# Mutating a nanobody against the DjlA N-terminal domain

The binder covers a largely helical, acid-rich surface with an exposed tryptophan on a bacterial co-chaperone DjlA N-terminal domain-containing protein. All structures and binding outcomes here are computed, with none measured in an experiment.

Target sequence: MTVNNLTPLELVTHLFSCLQISDNQIDWEEKEVWADTLSALFPDHTPDRAQEILQSAYQTILPMDNFGRKNHLIAICKKLKDHYSKEELQNELAPKITELINADGMVLTAEVDSATIVAEKLGITIDISEN

Starting nanobody (VHH): QVQLVESGGGLVQAGGSLRLSCAASGSSIIDYHVGWYRQAPGKQRELVATILRGGIIAYADSVKGRFTISRDNAKNTVYLQMNSLKPEDTAVYYCRHARYSGGSAEEYWGQGTQVTVSS

Folding the sequences together gives this model.
Amino acid sequence: MTVNNLTPLELVTHLFSCLQISDNQIDWEEKEVWADTLSALFPDHTPDRAQEILQSAYQTILPMDNFGRKNHLIAICKKLKDHYSKEELQNELAPKITELINADGMVLTAEVDSATIVAEKLGITIDISEN
Amino acid sequence: QVQLVESGGGLVQAGGSLRLSCAASGSSIIDYHVGWYRQAPGKQRELVATILRGGIIAYADSVKGRFTISRDNAKNTVYLQMNSLKPEDTAVYYCRHARYSGGSAEEYWGQGTQVTVSS
């Protein structure tokens, strides 16, 4: 499995899919946060292509074990740095990750661990505190 | 300030049709996830149909093929066309607009409109 040919839209979608814990479904609030992120970063995306990319990301990530998901997440972050500045990642992506983690009113340890990896690998600050 | 006003509910016989409208003021609907939820007596509110920001459309399994969500950006209005109505569709239908910005959520609900489907 390789991330080298993924577009920025695919990279962001894989990032969000890795951060989500559910085995078989994405919570509606998490899907809304993802759609907000696409609208901010990829205003010209089409809804049909976005749905295809989400399904493909899920099919790629769902069969992975925890180690595979962690390594995939690290590879995604590395490629995101090729496409975006630290300022773009800090201003546009970090708040969306915070909202994703808090989307259903619960903060899971695995989500916190994954967000910490993202913050480290992208060199940004992500607020994971519940308010 | 975003305000949502639903209309189009009422009493209809099974197999009939209704069209719900949700007129928004205070901001453009294109900037929001827009959708319809319903709540039957004694049940939790559930998603019926949504247009996500950016245009992705989704439906609850129970309404696929019978209900159609759409929007008219010029009128700032979201619609739910409900065909082949069943008594199980009886509920208060709520319009919802939401978006996430700057690490926080904005969420707005209408007051609801009653849909009653008789046998």

Numbering runs sequentially along each chain, with no antibody scheme applied.

At the start, binder L47, T50 and A58 gather around target W28. Binder L52 rests against target K31 and A35, and binder I56 against target W34, P47 and A50. The target's E32 and D36 form salt bridges with binder R96 and R53, respectively, and hydrogen bonds with binder H33 and Y100. Each round mutates the running best, and only predicted improvements carry forward.

## Round 1

The CDR3 mutations are Y to Q at position 100, G to F at 102 and S to F at 104. The predicted binding outlook is likely negative.

In the running best, Y100 hydrogen-bonds to target E32 and lies against E32, V33, D36 and E99, while G102 and S104 only graze target E99. The variant has no reliable pose. Glutamine may be a poor substitute for a broad aromatic ring, or the phenylalanines may crowd the loop. The set is dropped.

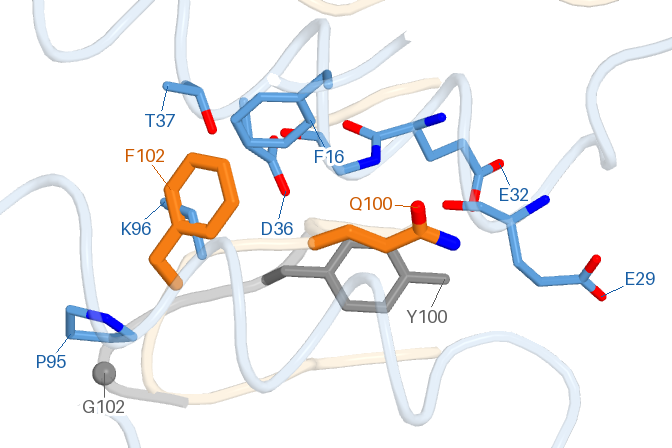
Y to Q at 100 and G to F at 102, laid onto the earlier pose near target E32, V33 and D36, with old side chains gray, new ones orange and target residues blue. The close-ups each come from a single predicted structure, whose polar contacts are dashed; the description keeps to bonds found in a majority of the models.

## Round 2

With D to G at position 31 in CDR1 and S to T at 101 in CDR3, the modelled bond with the target is about as strong as in the running best.

Position 31 has no lasting contact in either form, and threonine brushes target E99 just as serine does. Binder H33 loses its packing against target A35 at no evident cost. Both mutated positions look peripheral, and neither mutation is kept.

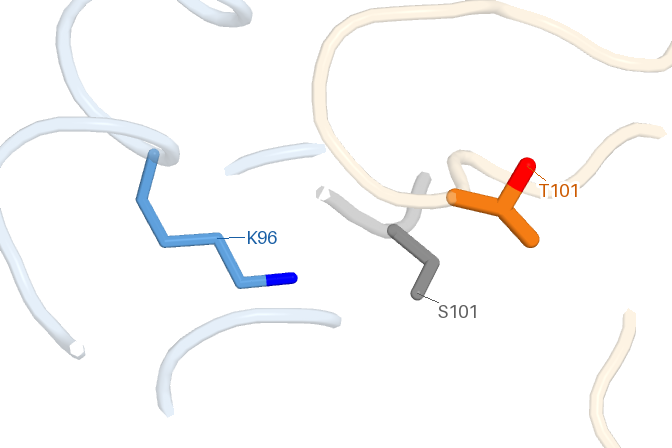
S to T at 101, shown with target K96.

## Round 3

With A to G at position 58 in CDR2, the predicted association with the target seems to improve.

Alanine's methyl group sits against target W28, whereas glycine only skims it. Reduced contact does not itself explain a gain. Removing the methyl may give the large indole ring room to settle, or free the binder's backbone to adjust. The G58 variant becomes the running best.

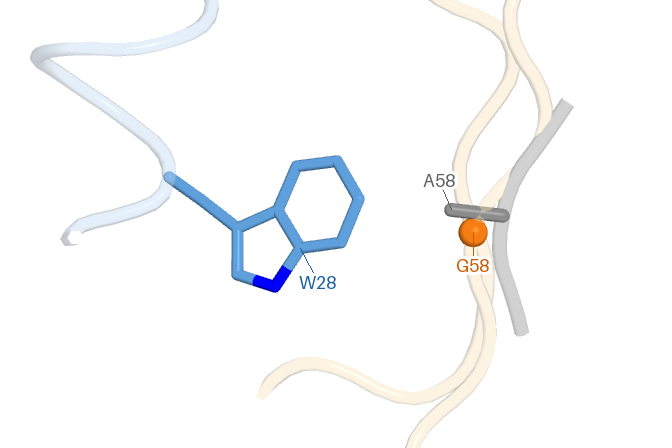
A to G at 58, beside target W28.

## Round 4

For I to Y at position 57 in CDR2, the computed binding outlook is likely neutral.

Neither isoleucine nor tyrosine holds a contact with the target, so the added ring and hydroxyl apparently find no partner in this pose. The running best keeps I57.

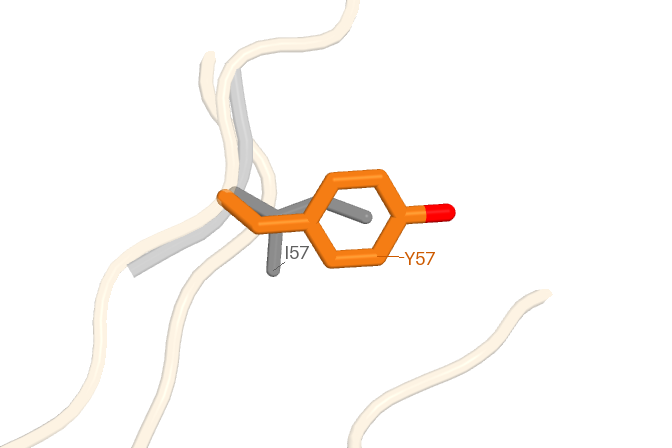
I to Y at 57, with no target residue near enough to draw.

## Round 5

In the variant with S to V at position 101 and A to L at 105, both in CDR3, predicted binding is roughly as strong as in the running best.

Valine gives up serine's faint touch on target K96, and position 105 has no persistent contact before or after. Binder Y100 loses its hydrogen bond and packing with target E32, which suggests that this link is dispensable. The pair is set aside.

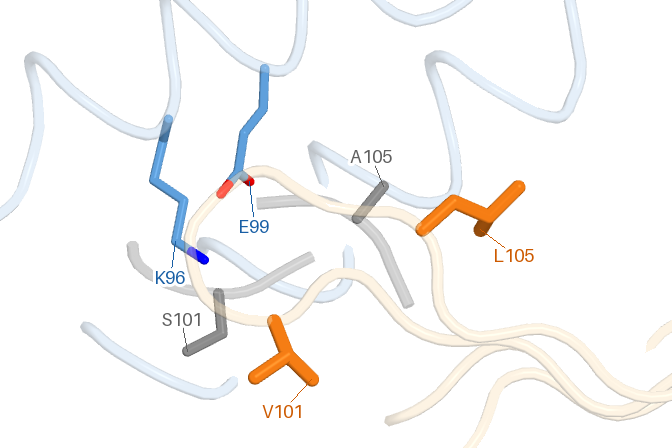
S to V at 101 and A to L at 105, with target K96 and E99.

## Round 6

With H to N at position 33 in CDR1, I to W at 56 in CDR2 and G to M at 102 in CDR3, the modelled association seems to deteriorate sharply.

H33 hydrogen-bonds to target D36 and the backbone of E32, I56 nestles against target W34 and P47, and G102 has no regular partner. The variant cannot be placed with confidence. The shorter asparagine may miss histidine's partners, and tryptophan may overfill isoleucine's space, but no single cause is isolated. All are discarded.

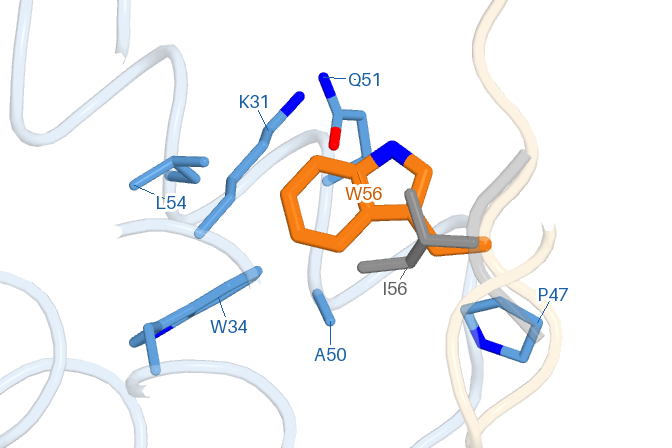
I to W at 56, laid onto the earlier pose near target W34, P47, A50 and Q51.

## Round 7

For Y to L at position 100 with G to F at 103, the predicted binding outlook is strongly negative.

Y100 spreads across target V33 and the neighbouring acids, while G103 lightly touches target P95, E99 and E130. No trustworthy pose emerges for the variant. Leucine is hydrophobic but lacks tyrosine's flat face and hydroxyl, and phenylalanine restricts a flexible point in the loop. Either could matter, and neither is kept.

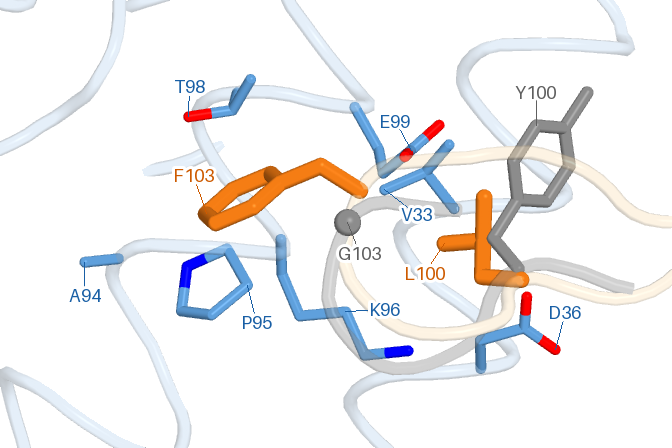
Y to L at 100 and G to F at 103, laid onto the earlier pose near target V33, D36, P95 and E99.

## Round 8

With S to R at position 101 and G to R at 103, the computed bond with the target is about as strong as in the running best.

R101 trades a glancing contact with target K96 for one with E99. R103 reaches much farther than glycine, lying against target T98, forming a salt bridge with D127 and hydrogen-bonding to the backbone of S129 and E130. Meanwhile, binder Y100 loses its backbone hydrogen bond to target D36. That loss, or the cost of ordering and desolvating a long charged side chain, may offset the new contacts. The running best stands.

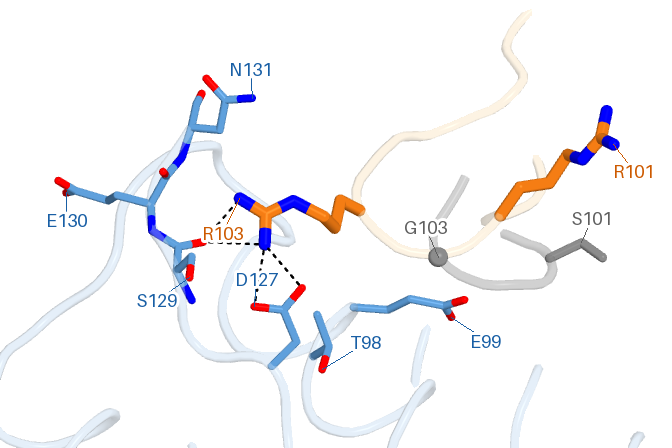
G to R at 103 and S to R at 101, with the old binder laid onto the new pose near target T98, E99, D127, S129 and E130.

## Round 9

With R to S at position 53 in CDR2 and S to G at 104 in CDR3, the predicted association seems to deteriorate.

R53 forms a salt bridge with target D36 and leans on S39, while S104 scarcely meets target E99. The variant's pose is uncertain. Serine has neither arginine's charge nor its reach, making position 53 the likelier cause, though the extra glycine could also loosen CDR3. Both are dropped.

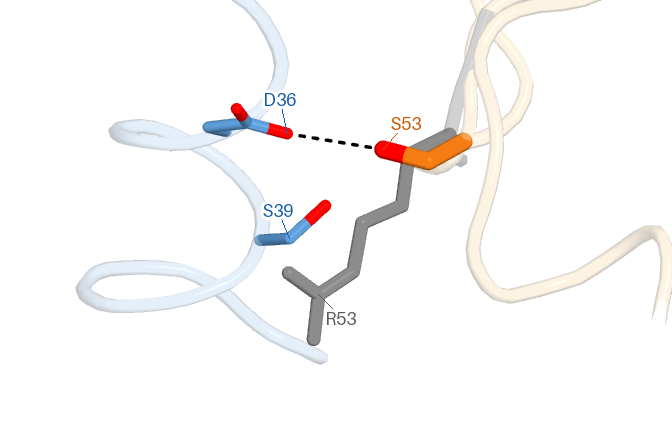
R to S at 53, with target D36 and S39.

## Round 10

For A to L at position 105 with E to A at 107, both in CDR3, the modelled binding outlook is likely positive.

Neither position holds a target contact before or after, and binder Y100 loses its hydrogen bond to target E32, so the contacts leave the gain unexplained. Removing a negative charge may ease repulsion from the acidic target. L105 brings no gain alongside V101 in round 5, which hints at A107, but A107 is never tested alone. Both join G58 in the running best.

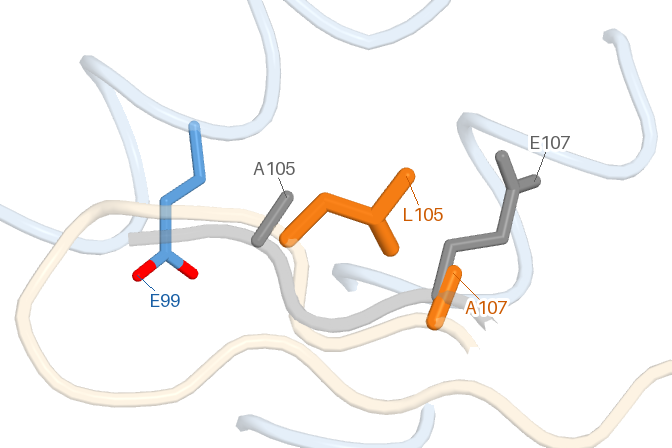
A to L at 105 and E to A at 107, with target E99.

## Round 11

In the variant with R to P at position 53, predicted binding is far weaker than in the running best.

Arginine's salt bridge to target D36 and its contact with S39 give way to an unresolved pose. Proline cannot pair with an acid and may also distort the CDR2 turn. Together with round 9, this suggests that the position needs a long, positive side chain. R53 stays.

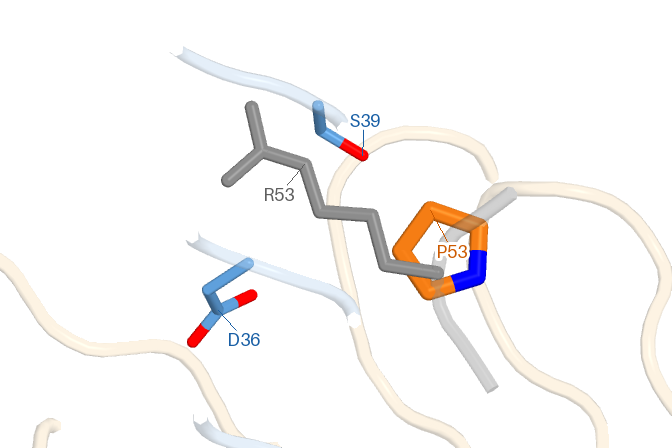
R to P at 53, laid onto the earlier pose near target D36 and S39.

## Round 12

With G to L at position 55 in CDR2, the computed association seems to deteriorate greatly.

G55 only grazes target P47, yet the leucine variant has no dependable pose. There may be no room for a side chain so close to the target, or the turn may need backbone angles that suit glycine. G55 stays.

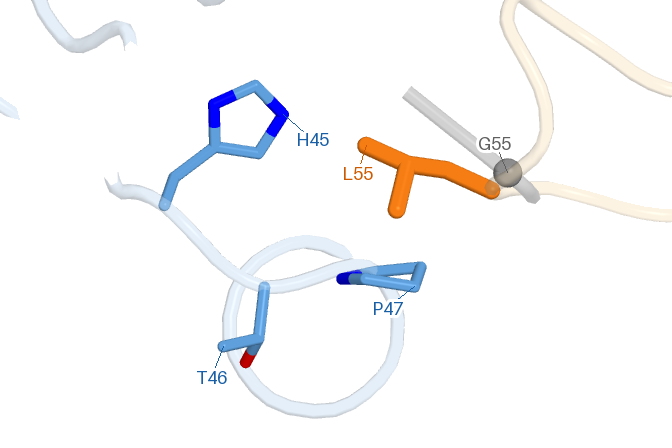
G to L at 55, laid onto the earlier pose near target H45, T46 and P47.

## Round 13

The mutations are D to H at position 31, I to Y at 57 and G to H at 103. The predicted binding outlook is likely positive.

Position 31 still has no stable contact. Y57 replaces isoleucine's slight touch on target W28 with a hydrogen bond from its own backbone to target Q51. H103 gives up glycine's backbone hydrogen bond to target E99 and merely brushes P95 and E99.

Elsewhere, framework Y37 and L47 now lie against target E29, with Y37 also hydrogen-bonding to it. Binder H33 stops packing against target A35 and D36, and binder R53 leaves target S39. The binder appears to shift toward E29, and losing another acid may help too. Y57 alone is neutral in round 4, and no single mutation can take the credit. All three enter the running best.

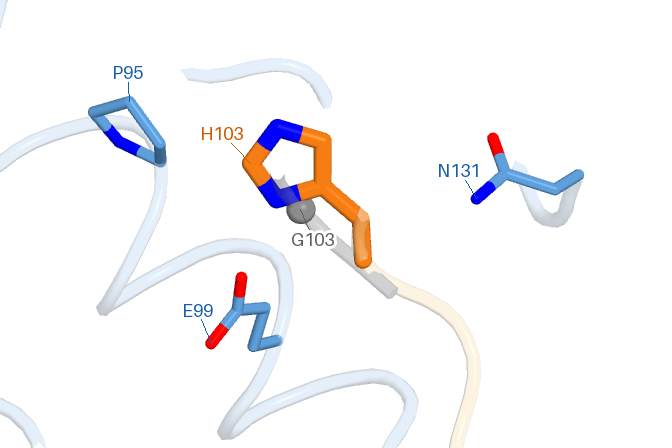
G to H at 103, with target P95, E99 and N131.

## Round 14

With Y to N at position 57, the modelled bond with the target is much weaker than in the running best.

Y57 reaches target Q51 through its backbone, which asparagine could also do, so the contacts do not explain why the variant lacks a credible pose. Since isoleucine and tyrosine are both tolerated, a bulky, largely nonpolar side chain may help hold CDR2 in shape. Y57 stays.

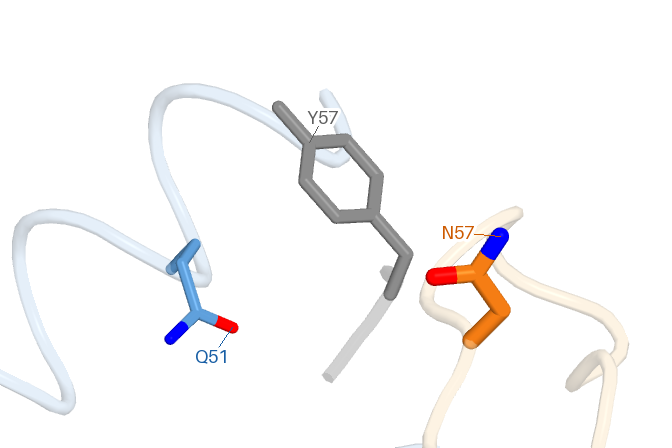
Y to N at 57, with target Q51.

## Round 15

With G to N at position 58 and Y to V at 100, the predicted association seems to deteriorate severely.

G58 skims target W28, and Y100 now rests on target V33 and E99. The variant's placement is unreliable. Asparagine may crowd W28, consistent with round 3, while valine may be too short to cover tyrosine's patch. The effects cannot be separated, and both mutations are discarded.

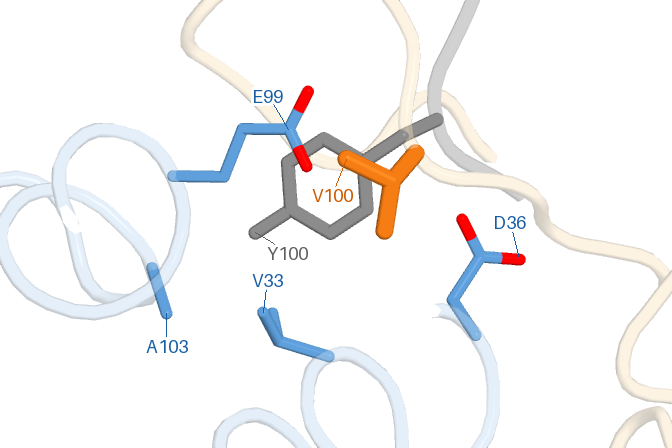
Y to V at 100, with target V33, D36, E99 and A103.

## Round 16

For I to T at position 56 with Y to F at 100, the computed binding outlook is strongly negative.

I56 lies against target W28, W34, P47, A50 and Q51, and Y100 against target V33 and E99. No convincing pose is found for the variant. Threonine puts a smaller, polar group into a largely hydrophobic patch. Phenylalanine removes only a hydroxyl with no current hydrogen bond to the target, so position 56 is the stronger suspect, though this is unproven. Neither is kept.

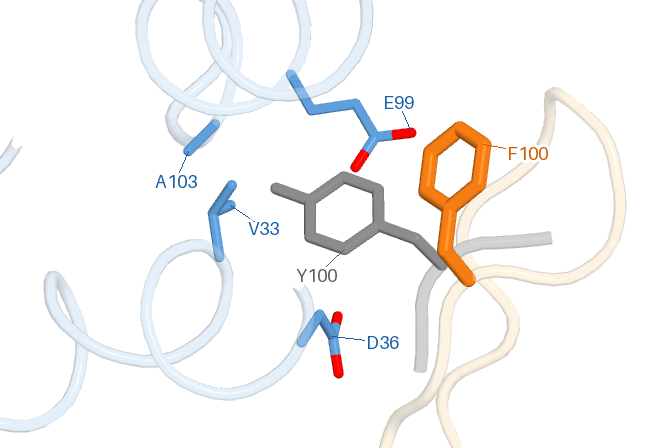
Y to F at 100, laid onto the earlier pose near target V33, D36, E99 and A103.

## What this target wants from a binder

The overall best comes from round 13 and carries H31, Y57, G58, H103, L105 and A107. It is predicted to bind far better than the start, with moderate confidence in the modelled interface.

Final nanobody: QVQLVESGGGLVQAGGSLRLSCAASGSSIIHYHVGWYRQAPGKQRELVATILRGGIYGYADSVKGRFTISRDNAKNTVYLQMNSLKPEDTAVYYCRHARYSGHSLEAYWGQGTQVTVSS

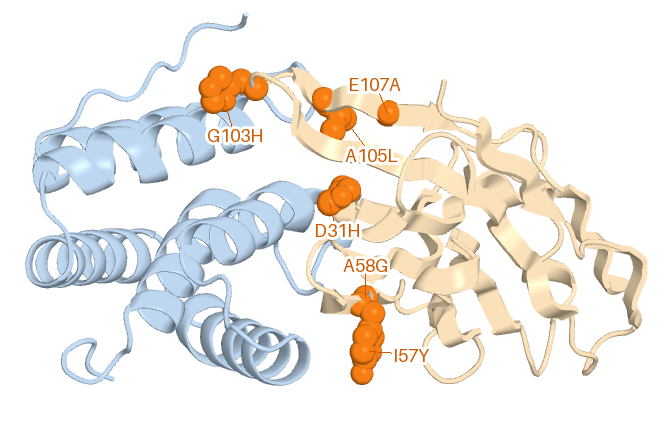
The final complex, with the target pale blue, the binder pale orange and side chains that differ from the start as orange spheres.

The predictions favor a close, largely nonpolar fit around target W28, supplied by binder L47, T50, L52 and I56, with glycine at 58. I56 also covers target W34, P47 and A50. Beside it, they favor glycine at 55 and a bulky residue such as tyrosine at 57.

For the target's acids, the favored design offers positive charges and hydrogen-bond donors: binder R53 for D36, R96 for E32, H33 for both and Y37 for E29. Binder Y100 covers target V33 and E99. Every replacement at binder positions 33, 56 and 100 fares worse, but always alongside other mutations, so their requirements are less certain.

The clearest mutations to avoid are proline at 53, leucine at 55 and asparagine at 57. Binder positions 31, 101, 103 and 105 tolerate change, although extra contacts from 103 bring no predicted gain. Removing binder acids at 31 and 107 accompanies improvements, but glycine at 31 is part of a neutral pair, so lower negative charge remains only a tentative guide.